# Recognition of an archaeal DUF4258 protein by a minibinder

The target was a DUF4258 domain-containing protein from Archaea.

Target sequence: MDILNKIKSAIIKGNINITDHADTRIVEWDISDDELYDSVLNGQVIEEYTDDKPFPSCLIYGMSNNKYIHSVWAYSEEQDIAVVITVYIPDKNKWIDYKIRK

Starting binder sequence: QYDFALSAEQEEIFKKARKVFQDQLTPILEEEIERKGLSSEEQFNMAIEYLDAMADFADDAEEALENDENISPEELQEIIAEHLTEFLKAINQ

Predicted complex (target, then binder):
Amino acid sequence: MDILNKIKSAIIKGNINITDHADTRIVEWDISDDELYDSVLNGQVIEEYTDDKPFPSCLIYGMSNNKYIHSVWAYSEEQDIAVVITVYIPDKNKWIDYKIRK
Amino acid sequence: QYDFALSAEQEEIFKKARKVFQDQLTPILEEEIERKGLSSEEQFNMAIEYLDAMADFADDAEEALENDENISPEELQEIIAEHLTEFLKAINQ
């Protein structure tokens, strides 16, 4: 099972840990937890960080409530928990179609 | 924050700095787990502290690179040292 499907399954189960860093970023960008989760459940992985420690992670792009949302997630296989590392609204000057780094 | 993109050269500098920081943190995390015999839940909580530190570092390092195209290695090492200190405080109380 790929990392996105594991993250989605964990979200559906409510097995989510939001880091203090990500919590701050969510507030800064005026994104609700529900908007974040919706963007992932209907989103796609645009970068993978398979060598990340302590857990593999990925960058997910999705839309919710007219917001284009990028979020970085790790997945703990042992705990079956999806971890939110950071969240932001992608800058059009930095990303082609919000998905490809310029 | 992400309105100011890093150049390809700046991104390579960032990736190298991130790896240096990660290589300092990872052994500390592993030693703490082994020395204290942490439970699975305690290990997960330590992993969350690690991820939080890495994300905080990434923000500061990217901001510094965006603000100074010619950032010195010494400035990056100072950022690394500051975040290492904060991580050590977090895990030791």

All structures and binding effects described here were predicted by computation, and none was measured.

## The second helix and its surroundings

Round 1 changed the binder's phenylalanine 4 to aspartate, phenylalanine 44 to tryptophan and isoleucine 48 to glutamate. Benchmarked against the starting design, the variant ranked far lower for predicted binding. Trp44 kept most of Phe44's contacts, and Asp4 reached target Tyr88. Glu48, however, traded packing on target Asn17 and Val83 for a hydrogen bond to Asn17, perhaps placing charge on a surface better suited to hydrocarbon.

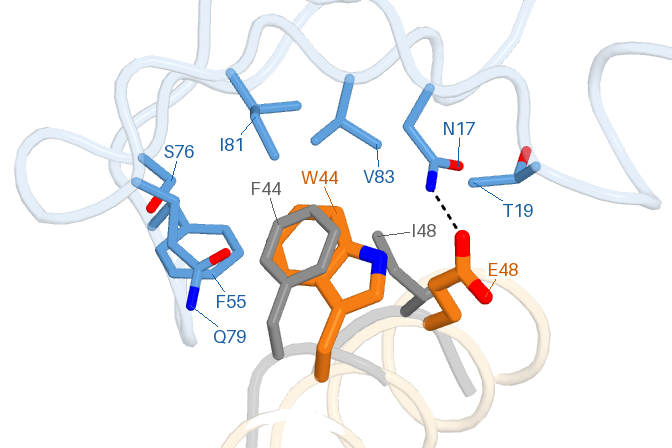
Phenylalanine 44 to tryptophan and isoleucine 48 to glutamate near target Asn17, Phe55 and Val83, with old side chains gray, new ones orange and target residues blue. Dashes in these pictures mark polar contacts in a single prediction; only those that persist from model to model count as bonds in the text.

In round 2, alanine 5 to tyrosine, aspartate 52 to histidine and alanine 55 to phenylalanine were expected to lower affinity. Tyr5 lost touch with target Lys94, and His52 rested on target Asp20 without the former backbone hydrogen bonds. Phe55 of the binder reached target Ile85, but the pose shifted, possibly to accommodate the added bulk.

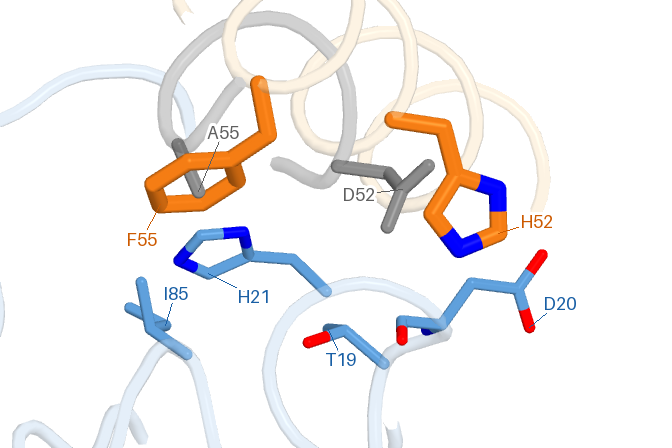
Aspartate 52 to histidine and alanine 55 to phenylalanine beside target Asp20, His21 and Ile85.

Against the running best, round 3's glutamate 11 to arginine likely tied on binding. This first-helix position had made no stable contact, and its new positive charge near target Arg101 appeared to cost little.

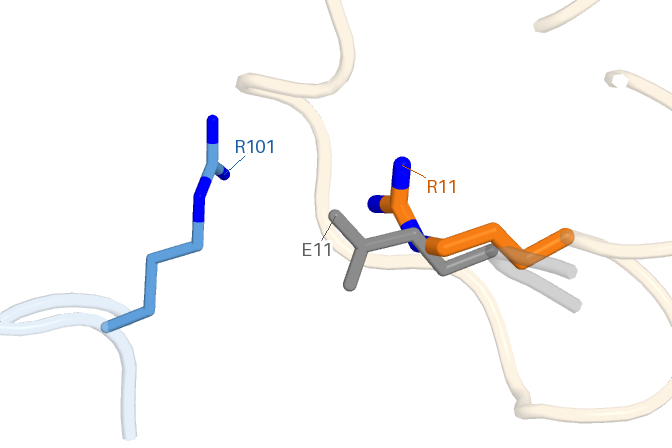
Glutamate 11 to arginine near target Arg101.

Round 4's aspartate 56 to glutamate ranked about equally with the running best for predicted binding. The longer acid preserved the hydrogen bond to target His21 and added packing there, without evident benefit.

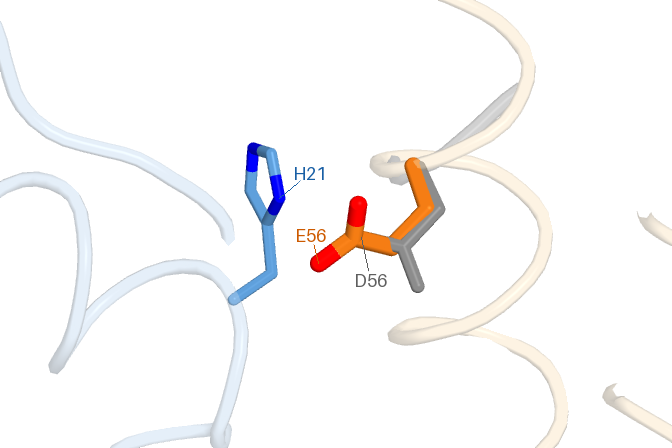
Aspartate 56 to glutamate beside target His21.

Round 5 combined aspartate 3 to histidine, alanine 47 to phenylalanine and aspartate 52 to tryptophan, which were expected to lower affinity sharply. No reliable pose emerged. Ala47 had lain against target Pro54 and Phe55, and binder Asp52 against the target backbone, so large rings may not have fitted.

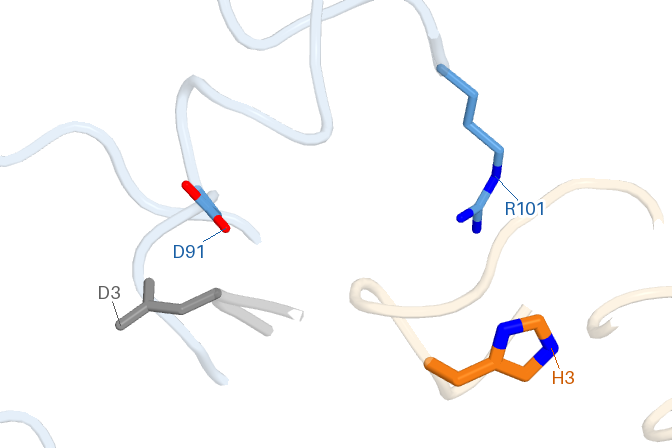
Aspartate 3 to histidine near target Asp91 and Arg101, with the variant overlaid on the earlier pose.

In round 6, aspartate 52 to serine likely won on binding, and became the running best. The aspartate had hydrogen-bonded to the backbone of target Asp20 and His21, but faced Asp20's negative charge. Serine kept the His21 bond and packed on target Thr19, as binder Ile48 now did too. Relief of repulsion by a small, neutral, hydrogen-bonding group plausibly explained the gain.

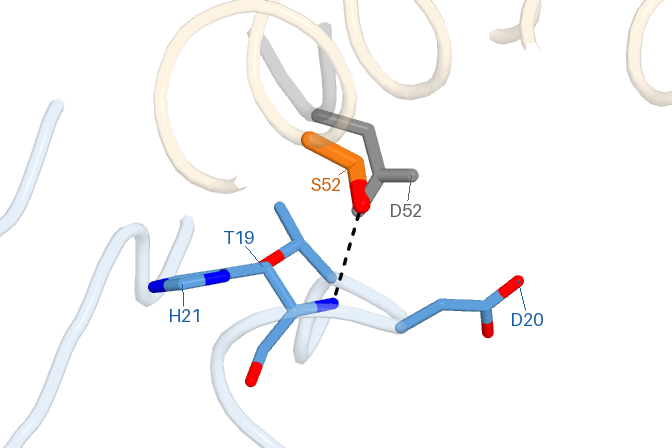
Aspartate 52 to serine beside target Thr19, Asp20 and His21.

Benchmarked against this new running best, round 7's alanine 5 to glutamate, alanine 47 to glycine and serine 52 to valine ranked far lower for predicted binding. Valine, lacking a hydroxyl, lost the bond to target His21, while glycine only grazed target Phe55 and may have loosened the helix. Glu5 also brought negative charge near target Asp91.

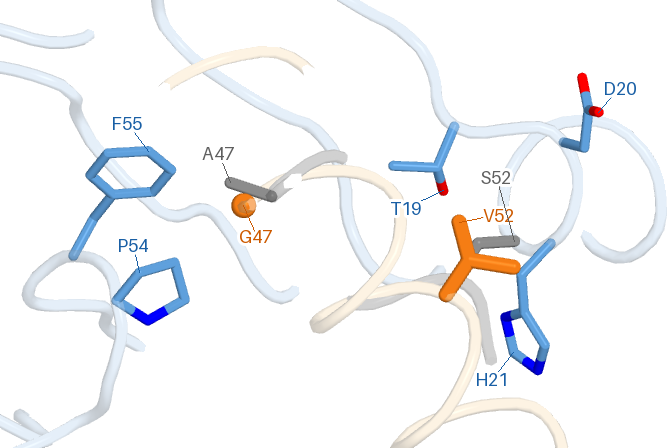
Serine 52 to valine and alanine 47 to glycine near target Thr19, His21, Pro54 and Phe55.

## The amino-terminal loop and the helical face

In round 8, aspartate 3 to lysine, phenylalanine 4 to leucine and alanine 55 to tyrosine were expected to lower affinity. In the running best, binder Asp3 packed on target Tyr88 and hydrogen-bonded to Asp91, Lys94 and Trp95, partly through backbone atoms. Neither Lys3 nor Leu4 held a lasting contact. Tyr55 extended to target Ile85 and Thr86, so either lost loop contacts or added bulk could have been responsible.

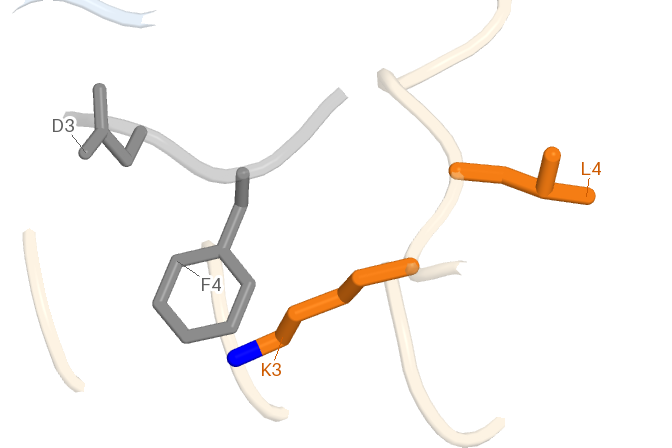
Aspartate 3 to lysine and phenylalanine 4 to leucine, with the old binder overlaid on the new pose and no target residue near enough to draw.

Round 9's tyrosine 2 to glutamine, alanine 5 to aspartate and phenylalanine 44 to tyrosine likely lost heavily to the running best on binding. Gln2 gave up contacts with target Thr86 and Arg101, while Asp5 took on the partners previously held by Asp3. Tyr44 hydrogen-bonded to target Asn17 but no longer packed on Ser76 or Val83, suggesting that its hydroxyl changed how the ring sat.

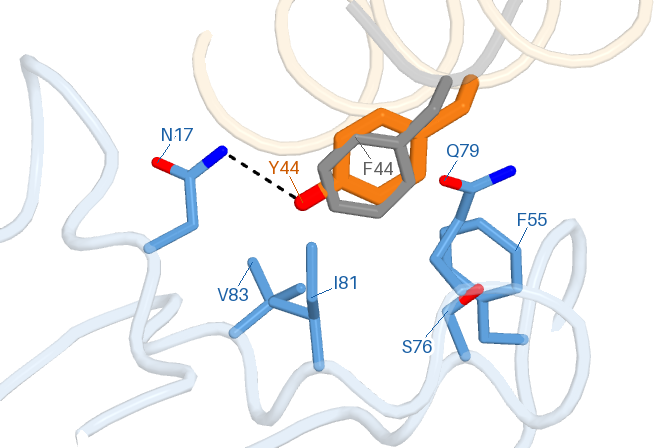
Phenylalanine 44 to tyrosine among target Asn17, Phe55, Ser76, Gln79, Ile81 and Val83.

In round 10, tyrosine 50 to proline ranked far below the running best for predicted binding. Packing on target Pro54 disappeared, and new contacts elsewhere did not compensate. Proline cannot donate a backbone hydrogen bond, so it probably disturbed the binder's second helix as well.

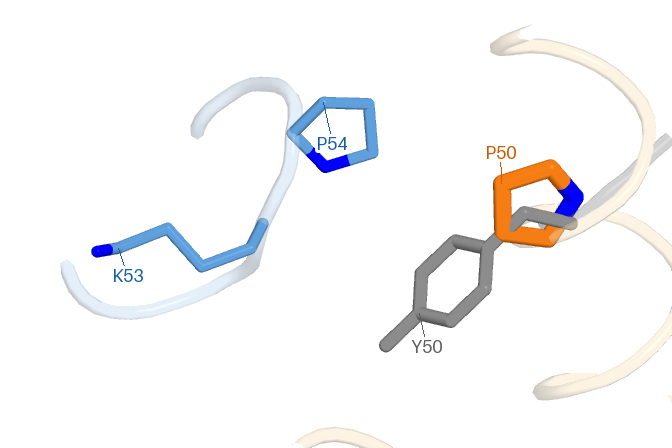
Tyrosine 50 to proline near target Lys53 and Pro54.

Round 11's alanine 5 to glutamate, serine 40 to arginine and phenylalanine 44 to tyrosine were expected to lower affinity. Glu5 stayed against target Lys94, and Arg40 replaced hydrogen bonds to target Glu78 and Gln79 with a salt bridge to Glu78. Tyr44 again lost Ser76 and Val83, a recurrence that cast suspicion on it without isolating its effect.

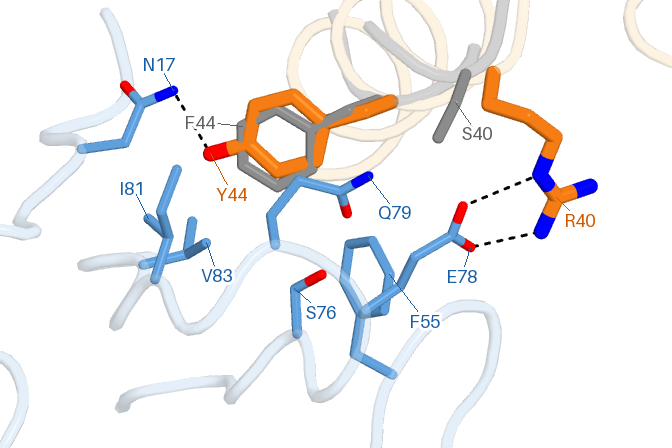
Phenylalanine 44 to tyrosine and serine 40 to arginine near target Glu78, Gln79 and Val83.

Against the running best, round 12's aspartate 3 to valine likely tied on binding. Valine abandoned the aspartate's hydrogen bonds and merely brushed target Arg101. Those bonds therefore seemed dispensable, which shifted suspicion for round 8 toward the other mutations.

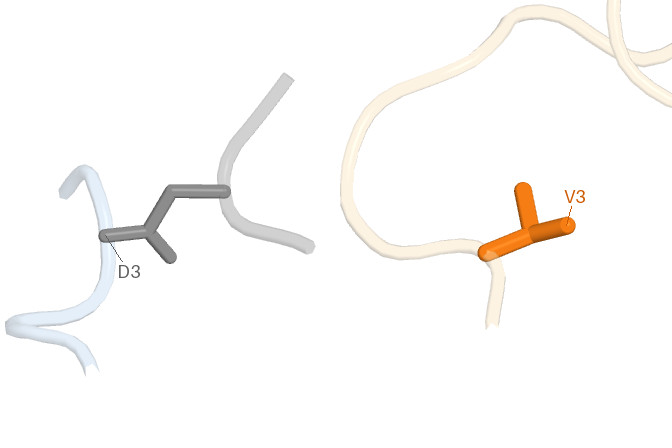
Aspartate 3 to valine, with the old binder overlaid on the new pose and no target residue within drawing range.

The round 13 variant, with leucine 51 to glutamine, aspartate 56 to glutamate and aspartate 59 to tyrosine, ranked far lower for predicted binding. Gln51 bonded to the backbone of target Phe55, but put a polar amide where leucine had covered Pro54 and Phe55. Glu56 and Tyr59 both lacked the earlier hydrogen bonds to target His21, and Tyr59 forfeited a salt bridge with Arg25. Since Glu56 alone had been tolerated, the other mutations were likelier causes.

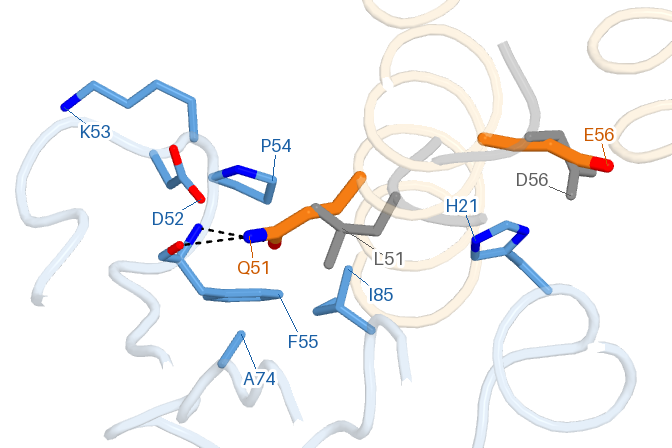
Leucine 51 to glutamine and aspartate 56 to glutamate near target His21, Pro54, Phe55 and Ile85.

In round 14, tyrosine 2 to glycine, alanine 5 to serine and aspartate 59 to glutamate were expected to raise affinity, and all were carried into the running best. Gly2 lost packing on target Thr86 but kept a backbone bond to Arg101, while binder Gln1 gained contacts with target Tyr49, Asp52 and Val72. Ser5 only skimmed target Lys94. Glu59 lost the hydrogen bond to target His21 and approached Glu28, but retained the Arg25 salt bridge and added packing there. A more flexible loop or a longer acid could each have helped.

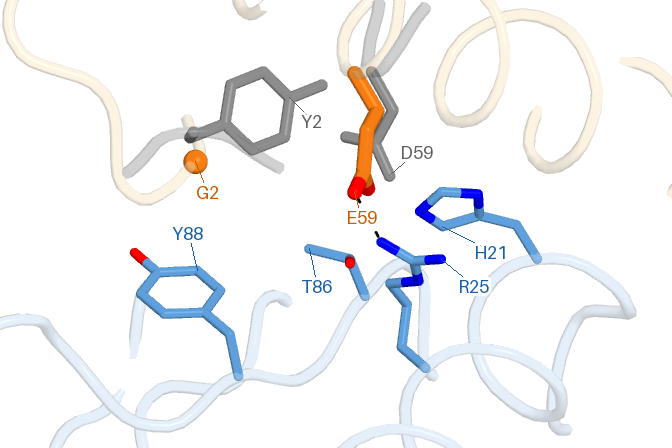
Tyrosine 2 to glycine and aspartate 59 to glutamate with target His21, Arg25, Thr86 and Tyr88.

## The interface center and its margins

Round 15's isoleucine 48 to valine, leucine 51 to alanine and serine 52 to proline likely lost by a wide margin on binding. The variant could not be placed with confidence. The mutations trimmed side chains that had covered target Val83, Pro54 and Phe55, removed the hydroxyl bonded to His21, and probably strained the helix.

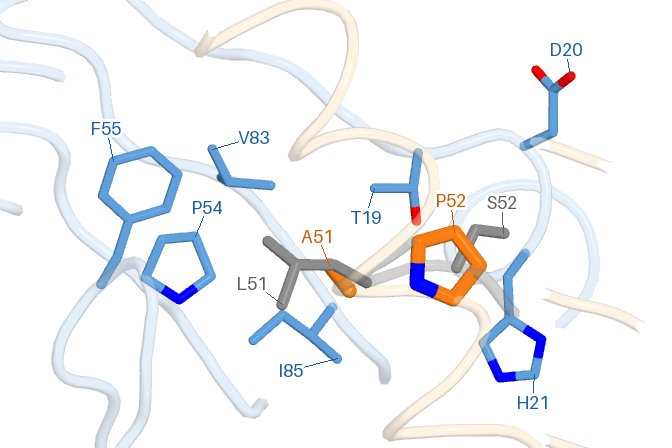
Leucine 51 to alanine and serine 52 to proline near target Thr19, His21, Pro54 and Phe55.

Benchmarked against the running best, round 16's arginine 18 to lysine ranked about equally for predicted binding. The mutation conserved charge on the binder's first helix, and neither residue consistently touched the target.

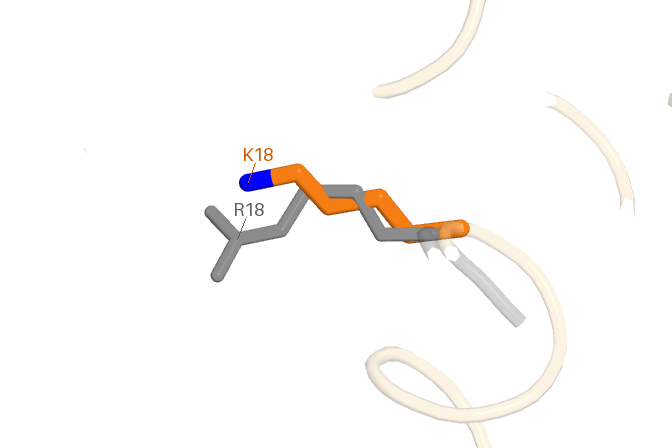
Arginine 18 to lysine, with no target residue close enough to show.

In round 17, serine 5 to glutamine, serine 52 to glutamine and aspartate 56 to threonine were expected to lower affinity. Gln5 packed on target Lys94, and Gln52 bonded to the backbone of both Asp20 and His21. Thr56, however, lost the hydrogen bond to His21, and binder Gln1 lost its hold on target Asp52, Val72 and Tyr88. These losses may have outweighed the gains.

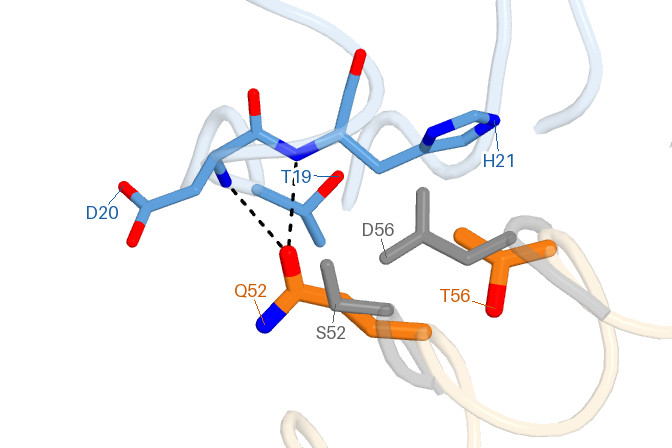
Serine 52 to glutamine and aspartate 56 to threonine beside target Thr19, Asp20 and His21.

Against the running best, round 18's serine 40 to lysine likely tied on binding. A salt bridge with target Glu78 replaced the hydrogen bond to Gln79, an apparently even exchange.

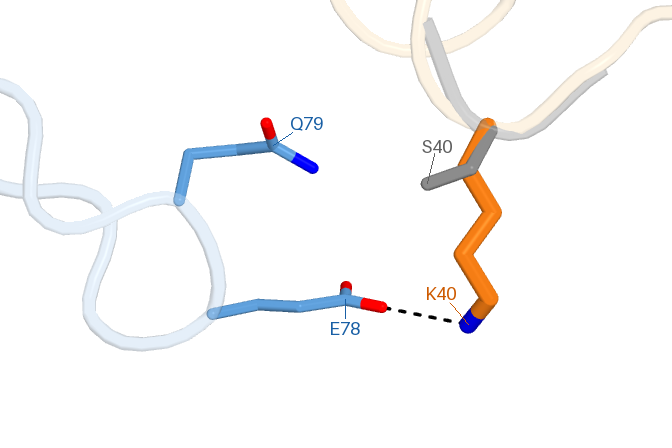
Serine 40 to lysine near target Glu78 and Gln79.

In round 19, alanine 55 to glutamate ranked below the running best for predicted binding. Like the aromatic residues tried there, glutamate reached beyond target His21 to Ile85, and binder Gln1 again lost contacts. With this mutation isolated, the simplest inference was that the site had little room for a larger side chain.

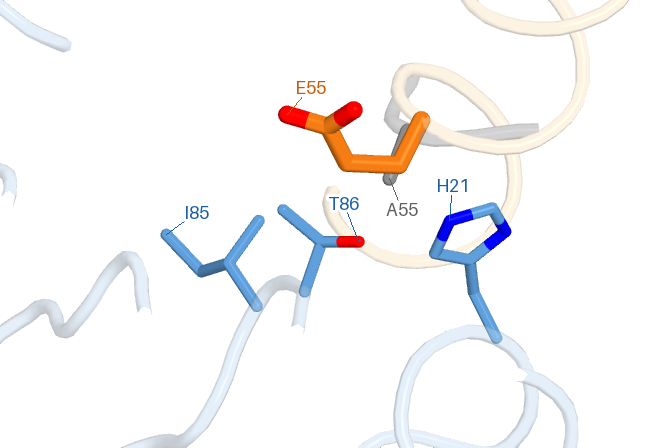
Alanine 55 to glutamate near target His21, Ile85 and Thr86.

## The interface as a whole

The best design overall came from round 14 and carried tyrosine 2 to glycine, alanine 5 to serine, aspartate 52 to serine and aspartate 59 to glutamate. It ranked far above the start for predicted binding, with a confidently modelled interface.

Final binder sequence: QGDFSLSAEQEEIFKKARKVFQDQLTPILEEEIERKGLSSEEQFNMAIEYLSAMADFAEDAEEALENDENISPEELQEIIAEHLTEFLKAINQ

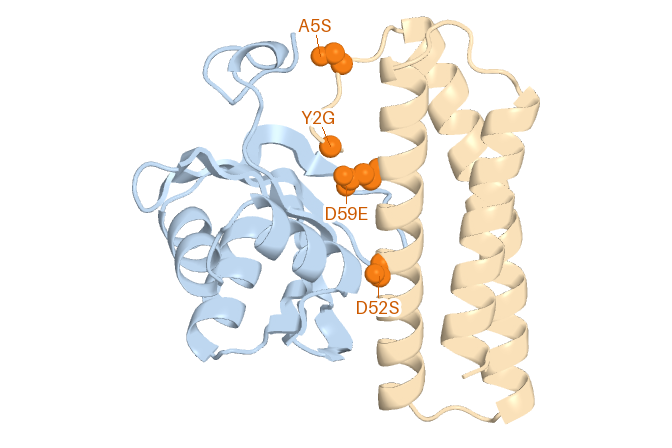
The final complex, with the target pale blue, the binder pale orange and side chains differing from the start as orange spheres.

The predictions favored an unbroken second helix presenting Phe44, Ile48, Tyr50 and Leu51 to the target's largely nonpolar surface of Pro54, Phe55, Ile81 and Val83, with alanine at binder positions 47 and 55. Beside target Thr19, Asp20 and His21, they favored a small, neutral hydrogen-bonding residue at position 52, the only improvement traced to a single mutation. Acids at binder positions 56 and 59 suited target His21 and Arg25. The amino-terminal loop fared best with Gly2 and Ser5, tested only alongside Glu59, while positions 3, 11, 18 and 40 tolerated substitution.

The predictions disfavored proline within the second helix, enlargement at position 55 and negative charge at position 52. On evidence from combined mutations only, they also argued against altering Phe44 or Ala47 and against polar or smaller replacements for Ile48 and Leu51.